Q: The target is antibiotic biosynthesis monooxygenase, with this sequence: MIDRIWHGWTTRENADEYERLLREEILPSFADADNDGYRGARILRREADADEVEFVTILRFDSVESVKRFAGEEYRDAHVPDAAREVLKRYDDRARHYEVREEREY

The starting binder is this nanobody: QLQLVESGGGLVQAGGSMRLSCAASGTISSFVMGWHRQAPGKQRELVAKIFADHARYDDSVKGRFTISRDNTKNTVYLQMNSLKVEDTAVYYCAAWKVFRPEPDYWGQGTQVTVSS

A: The structures and binding effects described here may be plausible, but all are computed rather than measured.

Q: Numbering each chain sequentially, sort the binder edit S30P into one of three bins: stronger binder, weaker binder, or no change.

A: Stronger binder, as predicted. In CDR1, S30 lies against target S29, D32 and A33. Proline keeps those contacts and adds a backbone hydrogen bond to S29, perhaps because its ring steadies the loop. Elsewhere, binder F31 meets target A33, and binder H54 and Y105 hydrogen-bond to target E25 and D34 respectively, while binder R56 loses its salt bridge to target D82. This mutant becomes the reference.

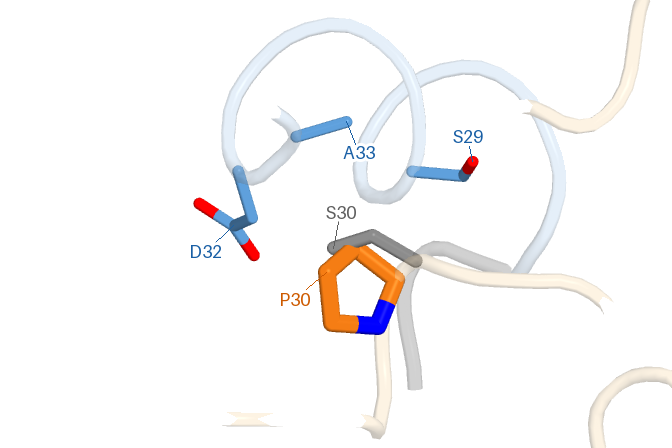
S30P, with the old side chain gray, the new one orange and target S29, D32 and A33 blue. Throughout, dashed lines are the polar contacts of just the one model drawn; the text counts only contacts that most of the models share.

Q: Is adding R56Y likely to gain or lose affinity?

A: Likely neither; predicted affinity holds. In the reference, this CDR2 arginine rests against target D82 and pairs with E86. Tyrosine touches both and hydrogen-bonds to E86 and the backbone of target A83, which may offset the lost salt bridge. The reference keeps R56.

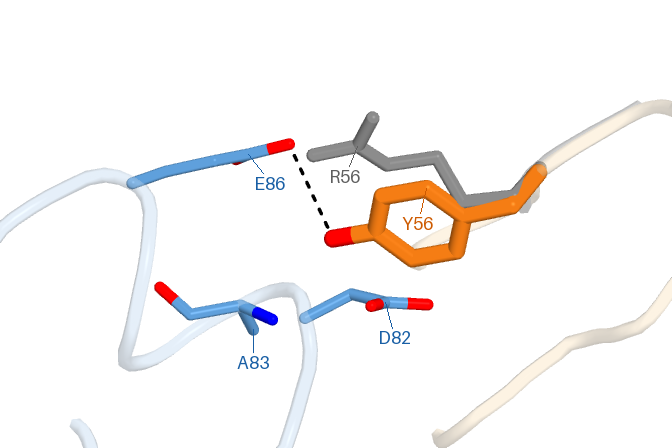
R56Y beside target D82, A83 and E86.

Q: Up, down, or flat: how does P30T affect binding?

A: Down, in the prediction. Threonine still touches target S29 but lacks proline's backbone hydrogen bond to it and its contacts with D32 and A33. Binder F31, K97 and V98 also lose contacts, suggesting that proline helps seat more than its own loop. P30 stays.

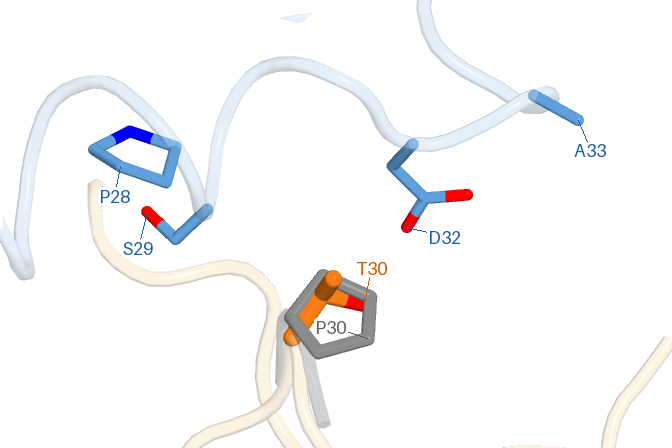
P30T near target S29, D32 and A33.

Q: Which bin does P30R fall into: stronger, weaker, or no change?

A: A far weaker predicted binder than the reference. Arginine touches target S29 and hydrogen-bonds to the backbone of P28, but gives up D32, A33 and the bond to S29. Binder H54 also loses its bond to target E25. A long, flexible side chain seems a poor substitute for the compact ring, so proline remains.

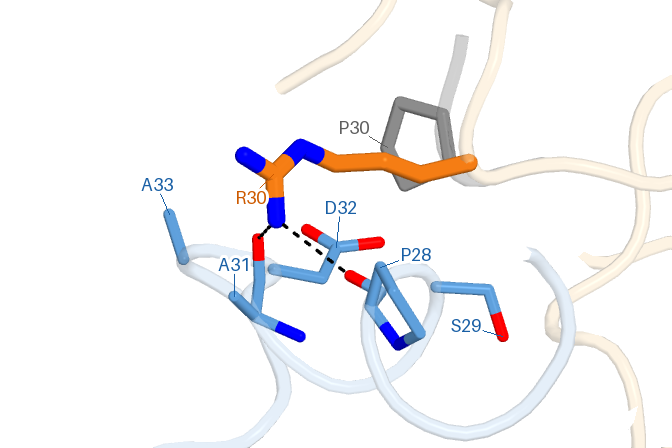
P30R with target P28, S29, D32 and A33.

Q: Assess whether K97L is likely to gain or lose affinity.

A: It is predicted to lose affinity. K97, in CDR3, lies along target A33, D34 and N35, hydrogen-bonding to N35 and the backbones of D34 and R69. Leucine's side chain cannot donate such bonds and touches only target F70. Binder P30, F31 and P101 lose contacts too. This polar site appears to suit lysine, which is retained.

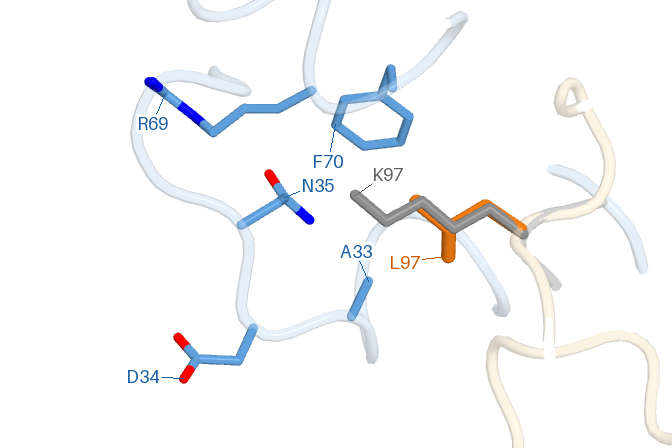
K97L among target A33, D34, N35, R69 and F70.

Q: Does R100W send binding up, down, or leave it flat?

A: Sharply down, as modelled. In CDR3, R100 hydrogen-bonds to the backbones of target K68, R69 and F70, leans on A71 and G72, and bonds to H79 through its own backbone. Tryptophan retains only the F70 bond and the G72 contact. Its rigid ring probably cannot match arginine's spread of hydrogen-bond donors. The reference is unchanged.

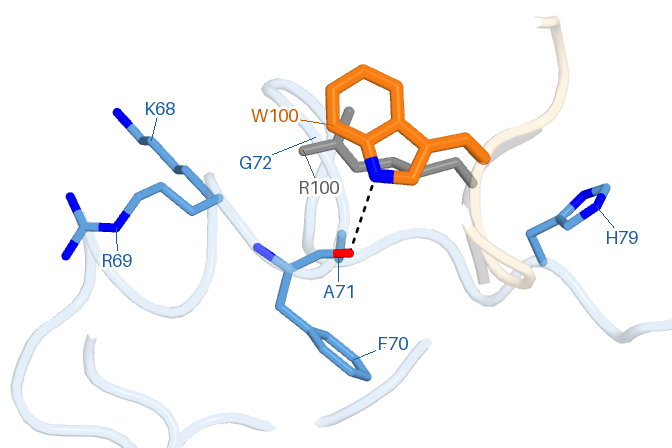
R100W alongside target K68 through G72 and H79.

Q: And R100G: stronger binder, weaker binder, or no change?

A: Much weaker, by prediction. Glycine replaces arginine's network with no lasting target contact, and binder P30, H54 and V98 lose interactions as well. Since both a bulky ring and no side chain fare badly, arginine's reach and bonding are probably what matter. R100 stays.

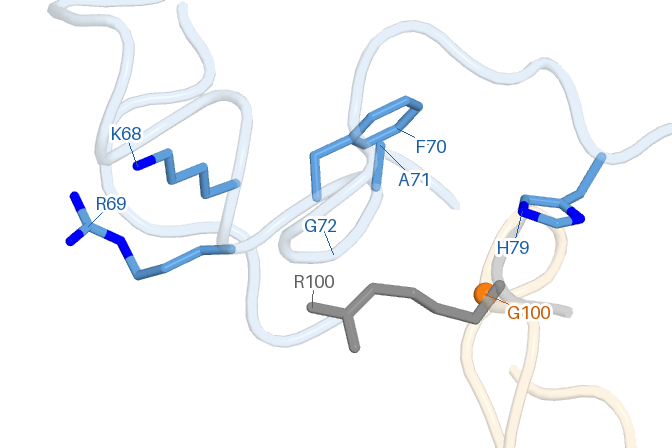
R100G with target K68 through G72 and H79.

Q: Would V98Y be expected to gain or lose affinity?

A: Expected to lose it. This CDR3 valine sits against target F30 and P81. Tyrosine keeps both and reaches I26, but binder F51 loses its own contact with I26, and binder R100 loses its bond to the target K68 backbone. The larger ring may unsettle its neighbours in this hydrophobic patch. The reference keeps valine.

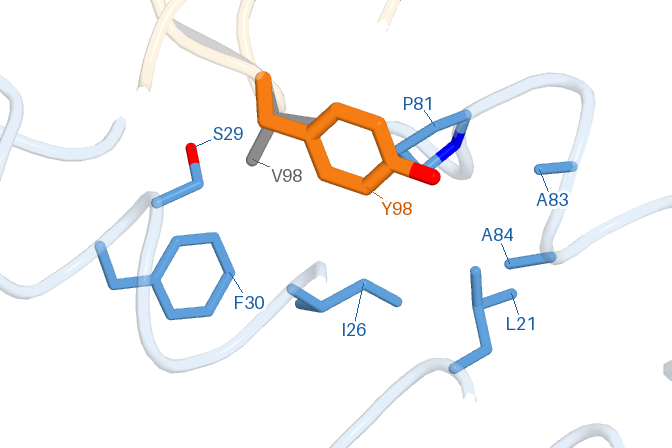
V98Y near target I26, F30 and P81.

Q: Answer with up, down, or flat: what does P101G do to binding?

A: Predicted binding goes far down. P101, in CDR3, rests against target H79. The glycine mutant cannot be placed reliably on the target, so its contacts are unknown. Added flexibility may cost the loop its binding shape, though that is an inference. P101 is retained.

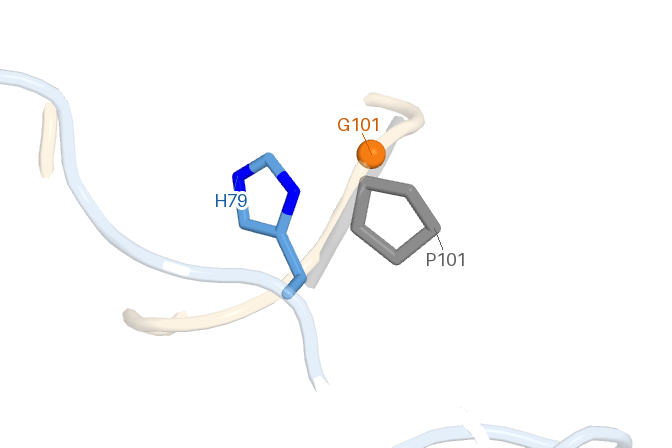
P101G, laid onto the reference's pose, beside target H79.

Q: How would you sort F51L: stronger, weaker, or no change?

A: Far weaker, as computed. In CDR2, F51 spreads across E25, I26 and S29 on a target helix. With leucine, the binding arrangement is too uncertain to describe. Leucine is also hydrophobic, so the breadth and flatness of the aromatic ring may be what this surface needs. F51 stays.

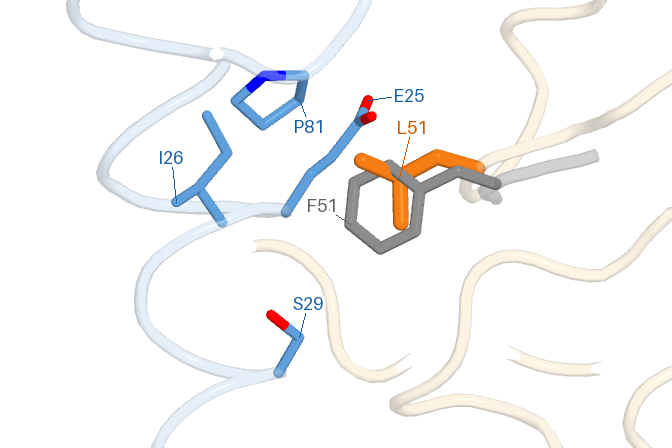
F51L with target E25, I26, S29 and P81.

Q: Is F31Y likely to gain or lose affinity for the target?

A: It is predicted to gain affinity. F31, in CDR1, touches target A33. Tyrosine preserves that contact and adds a hydrogen bond to the backbone of target D34, plausibly because the ring holds its new hydroxyl within reach of that loop. Binder R56 also regains its salt bridge with target D82. The reference now carries S30P and F31Y.

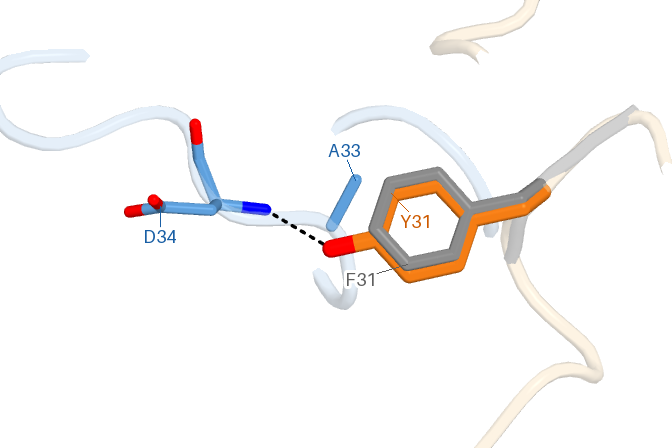
F31Y next to target A33 and D34.

Q: From there, is binding up, down, or flat with Y31N?

A: Down by a large margin, in the prediction. Asparagine leaves target A33 and D34, instead touching S29 and bonding to its backbone. Binder P30 loses its hold on target S29 and D32, although binder I28 picks up target D34. The shorter side chain seems to shift how CDR1 sits, so hydrogen-bonding ability alone is probably insufficient. Y31 remains.

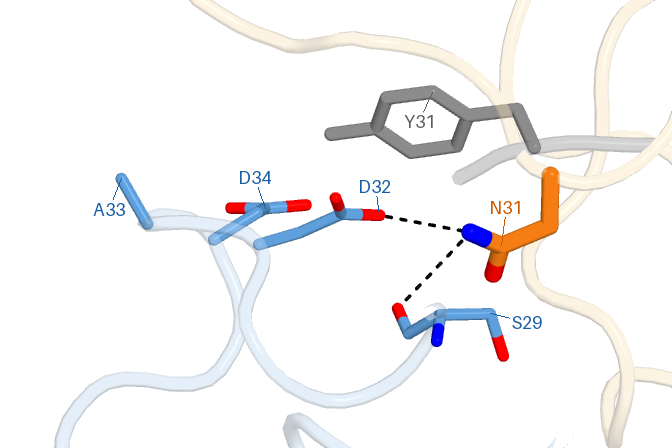
Y31N among target S29, D32, A33 and D34.

Q: Does A52N make a stronger binder, a weaker one, or no change?

A: No real change is predicted. A52, in CDR2, only grazes target E25, whereas asparagine hydrogen-bonds to it. The new bond may merely repay the cost of pulling both polar groups away from water. The edit is not carried forward.

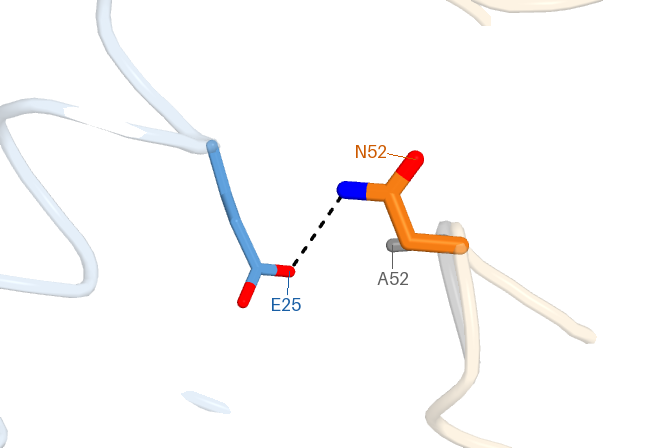
A52N beside target E25.

Q: Assess R56W: is affinity likely to rise or fall?

A: Likely neither; computed affinity holds. In the current reference, R56 lies against target D82 and forms a salt bridge with it, while tryptophan makes only glancing contact. Together with R56Y, this suggests that the charge pair contributes little overall. The reference keeps arginine.

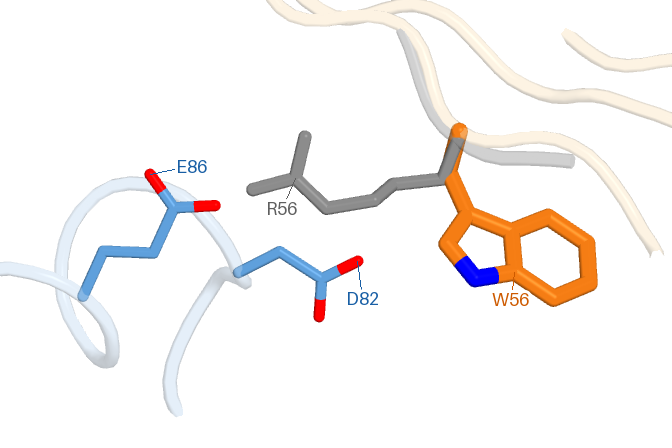
R56W near target D82 and E86.

Q: Up, down, or flat for F99S?

A: Up, as modelled. In the reference, this CDR3 phenylalanine presses against target F30 and F70. Serine gives up F30 but still touches F70 and hydrogen-bonds to its backbone. A small polar side chain may fit more easily here while satisfying a backbone group that the ring could not. F99S joins the reference.

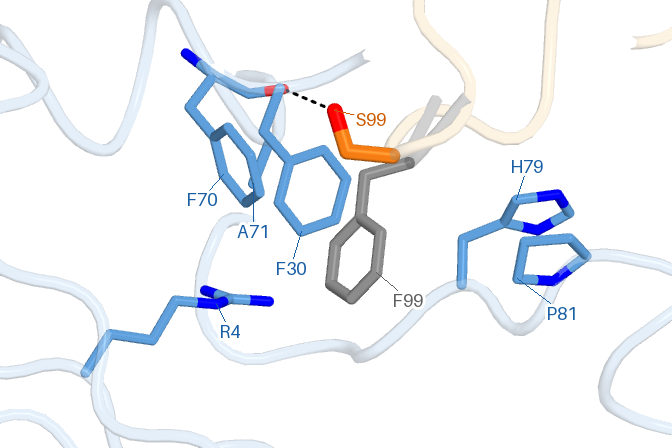
F99S with target F30, F70, H79 and P81.

Q: Sort S99Y: stronger binder, weaker binder, or no change?

A: A far weaker predicted binder. Tyrosine touches target F30, F70 and P81 but loses serine's bond to the F70 backbone. Both aromatic residues trail serine here, which suggests that a hydroxyl close to the binder's main chain is worth more than broad ring contact. S99 stays.

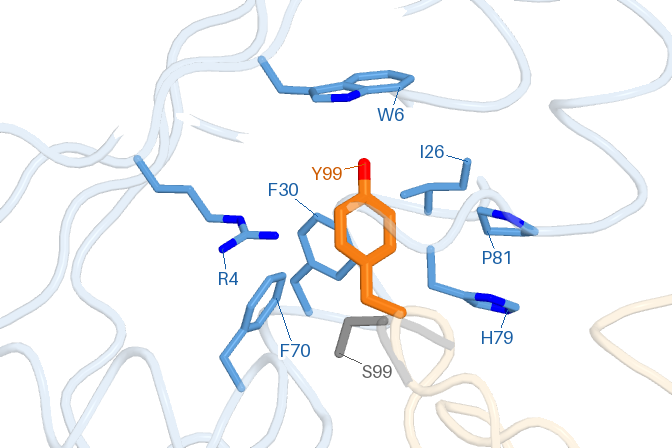
S99Y among target I26, F30, F70 and P81.

Q: Which design is best overall?

A: The reference carrying S30P, F31Y and F99S. It is predicted to bind far better than the start, and its interface is modelled with confidence.

Its sequence is: QLQLVESGGGLVQAGGSMRLSCAASGTISPYVMGWHRQAPGKQRELVAKIFADHARYDDSVKGRFTISRDNTKNTVYLQMNSLKVEDTAVYYCAAWKVSRPEPDYWGQGTQVTVSS

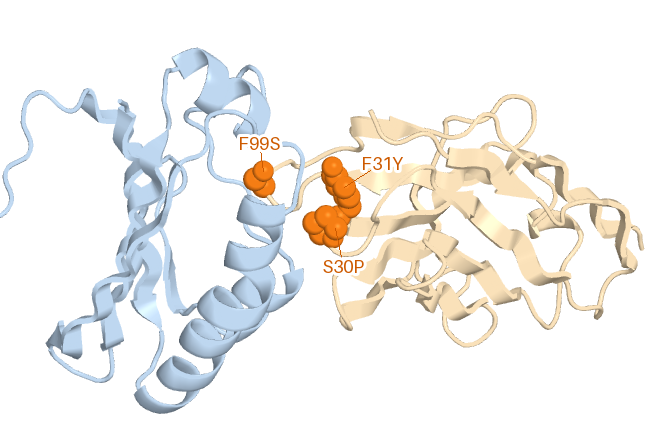
The whole final complex, with the target pale blue, the binder pale orange and the side chains from S30P, F31Y and F99S as orange spheres.

Q: What does this target want from a binder?

A: In CDR1, the predictions favor a rigid P30 against target S29, D32 and A33, and Y31 with a ring and hydroxyl that reach target A33 and D34. In CDR2, they favor aromatic F51 across the target helix bearing E25, I26 and S29. Binder positions 52 and 56 tolerate the replacements tried. Binder K49 pairs with target D82, and binder H54 bonds to target E25, but neither is varied, so their importance is untested.

In CDR3, the predictions favor long, positively charged donors at K97 and R100 and a small hydroxyl at S99, all bonding to the target's backbone. They also favor compact V98 against target F30 and P81, and P101 against target H79.

They argue against aromatic bulk at binder positions 98 to 100, against replacing P30 or P101, and against shortening Y31, F51, K97 or R100. On this surface, well-placed hydrogen bonds to the target's backbone and steady binder loops appear to count for more than added contact alone.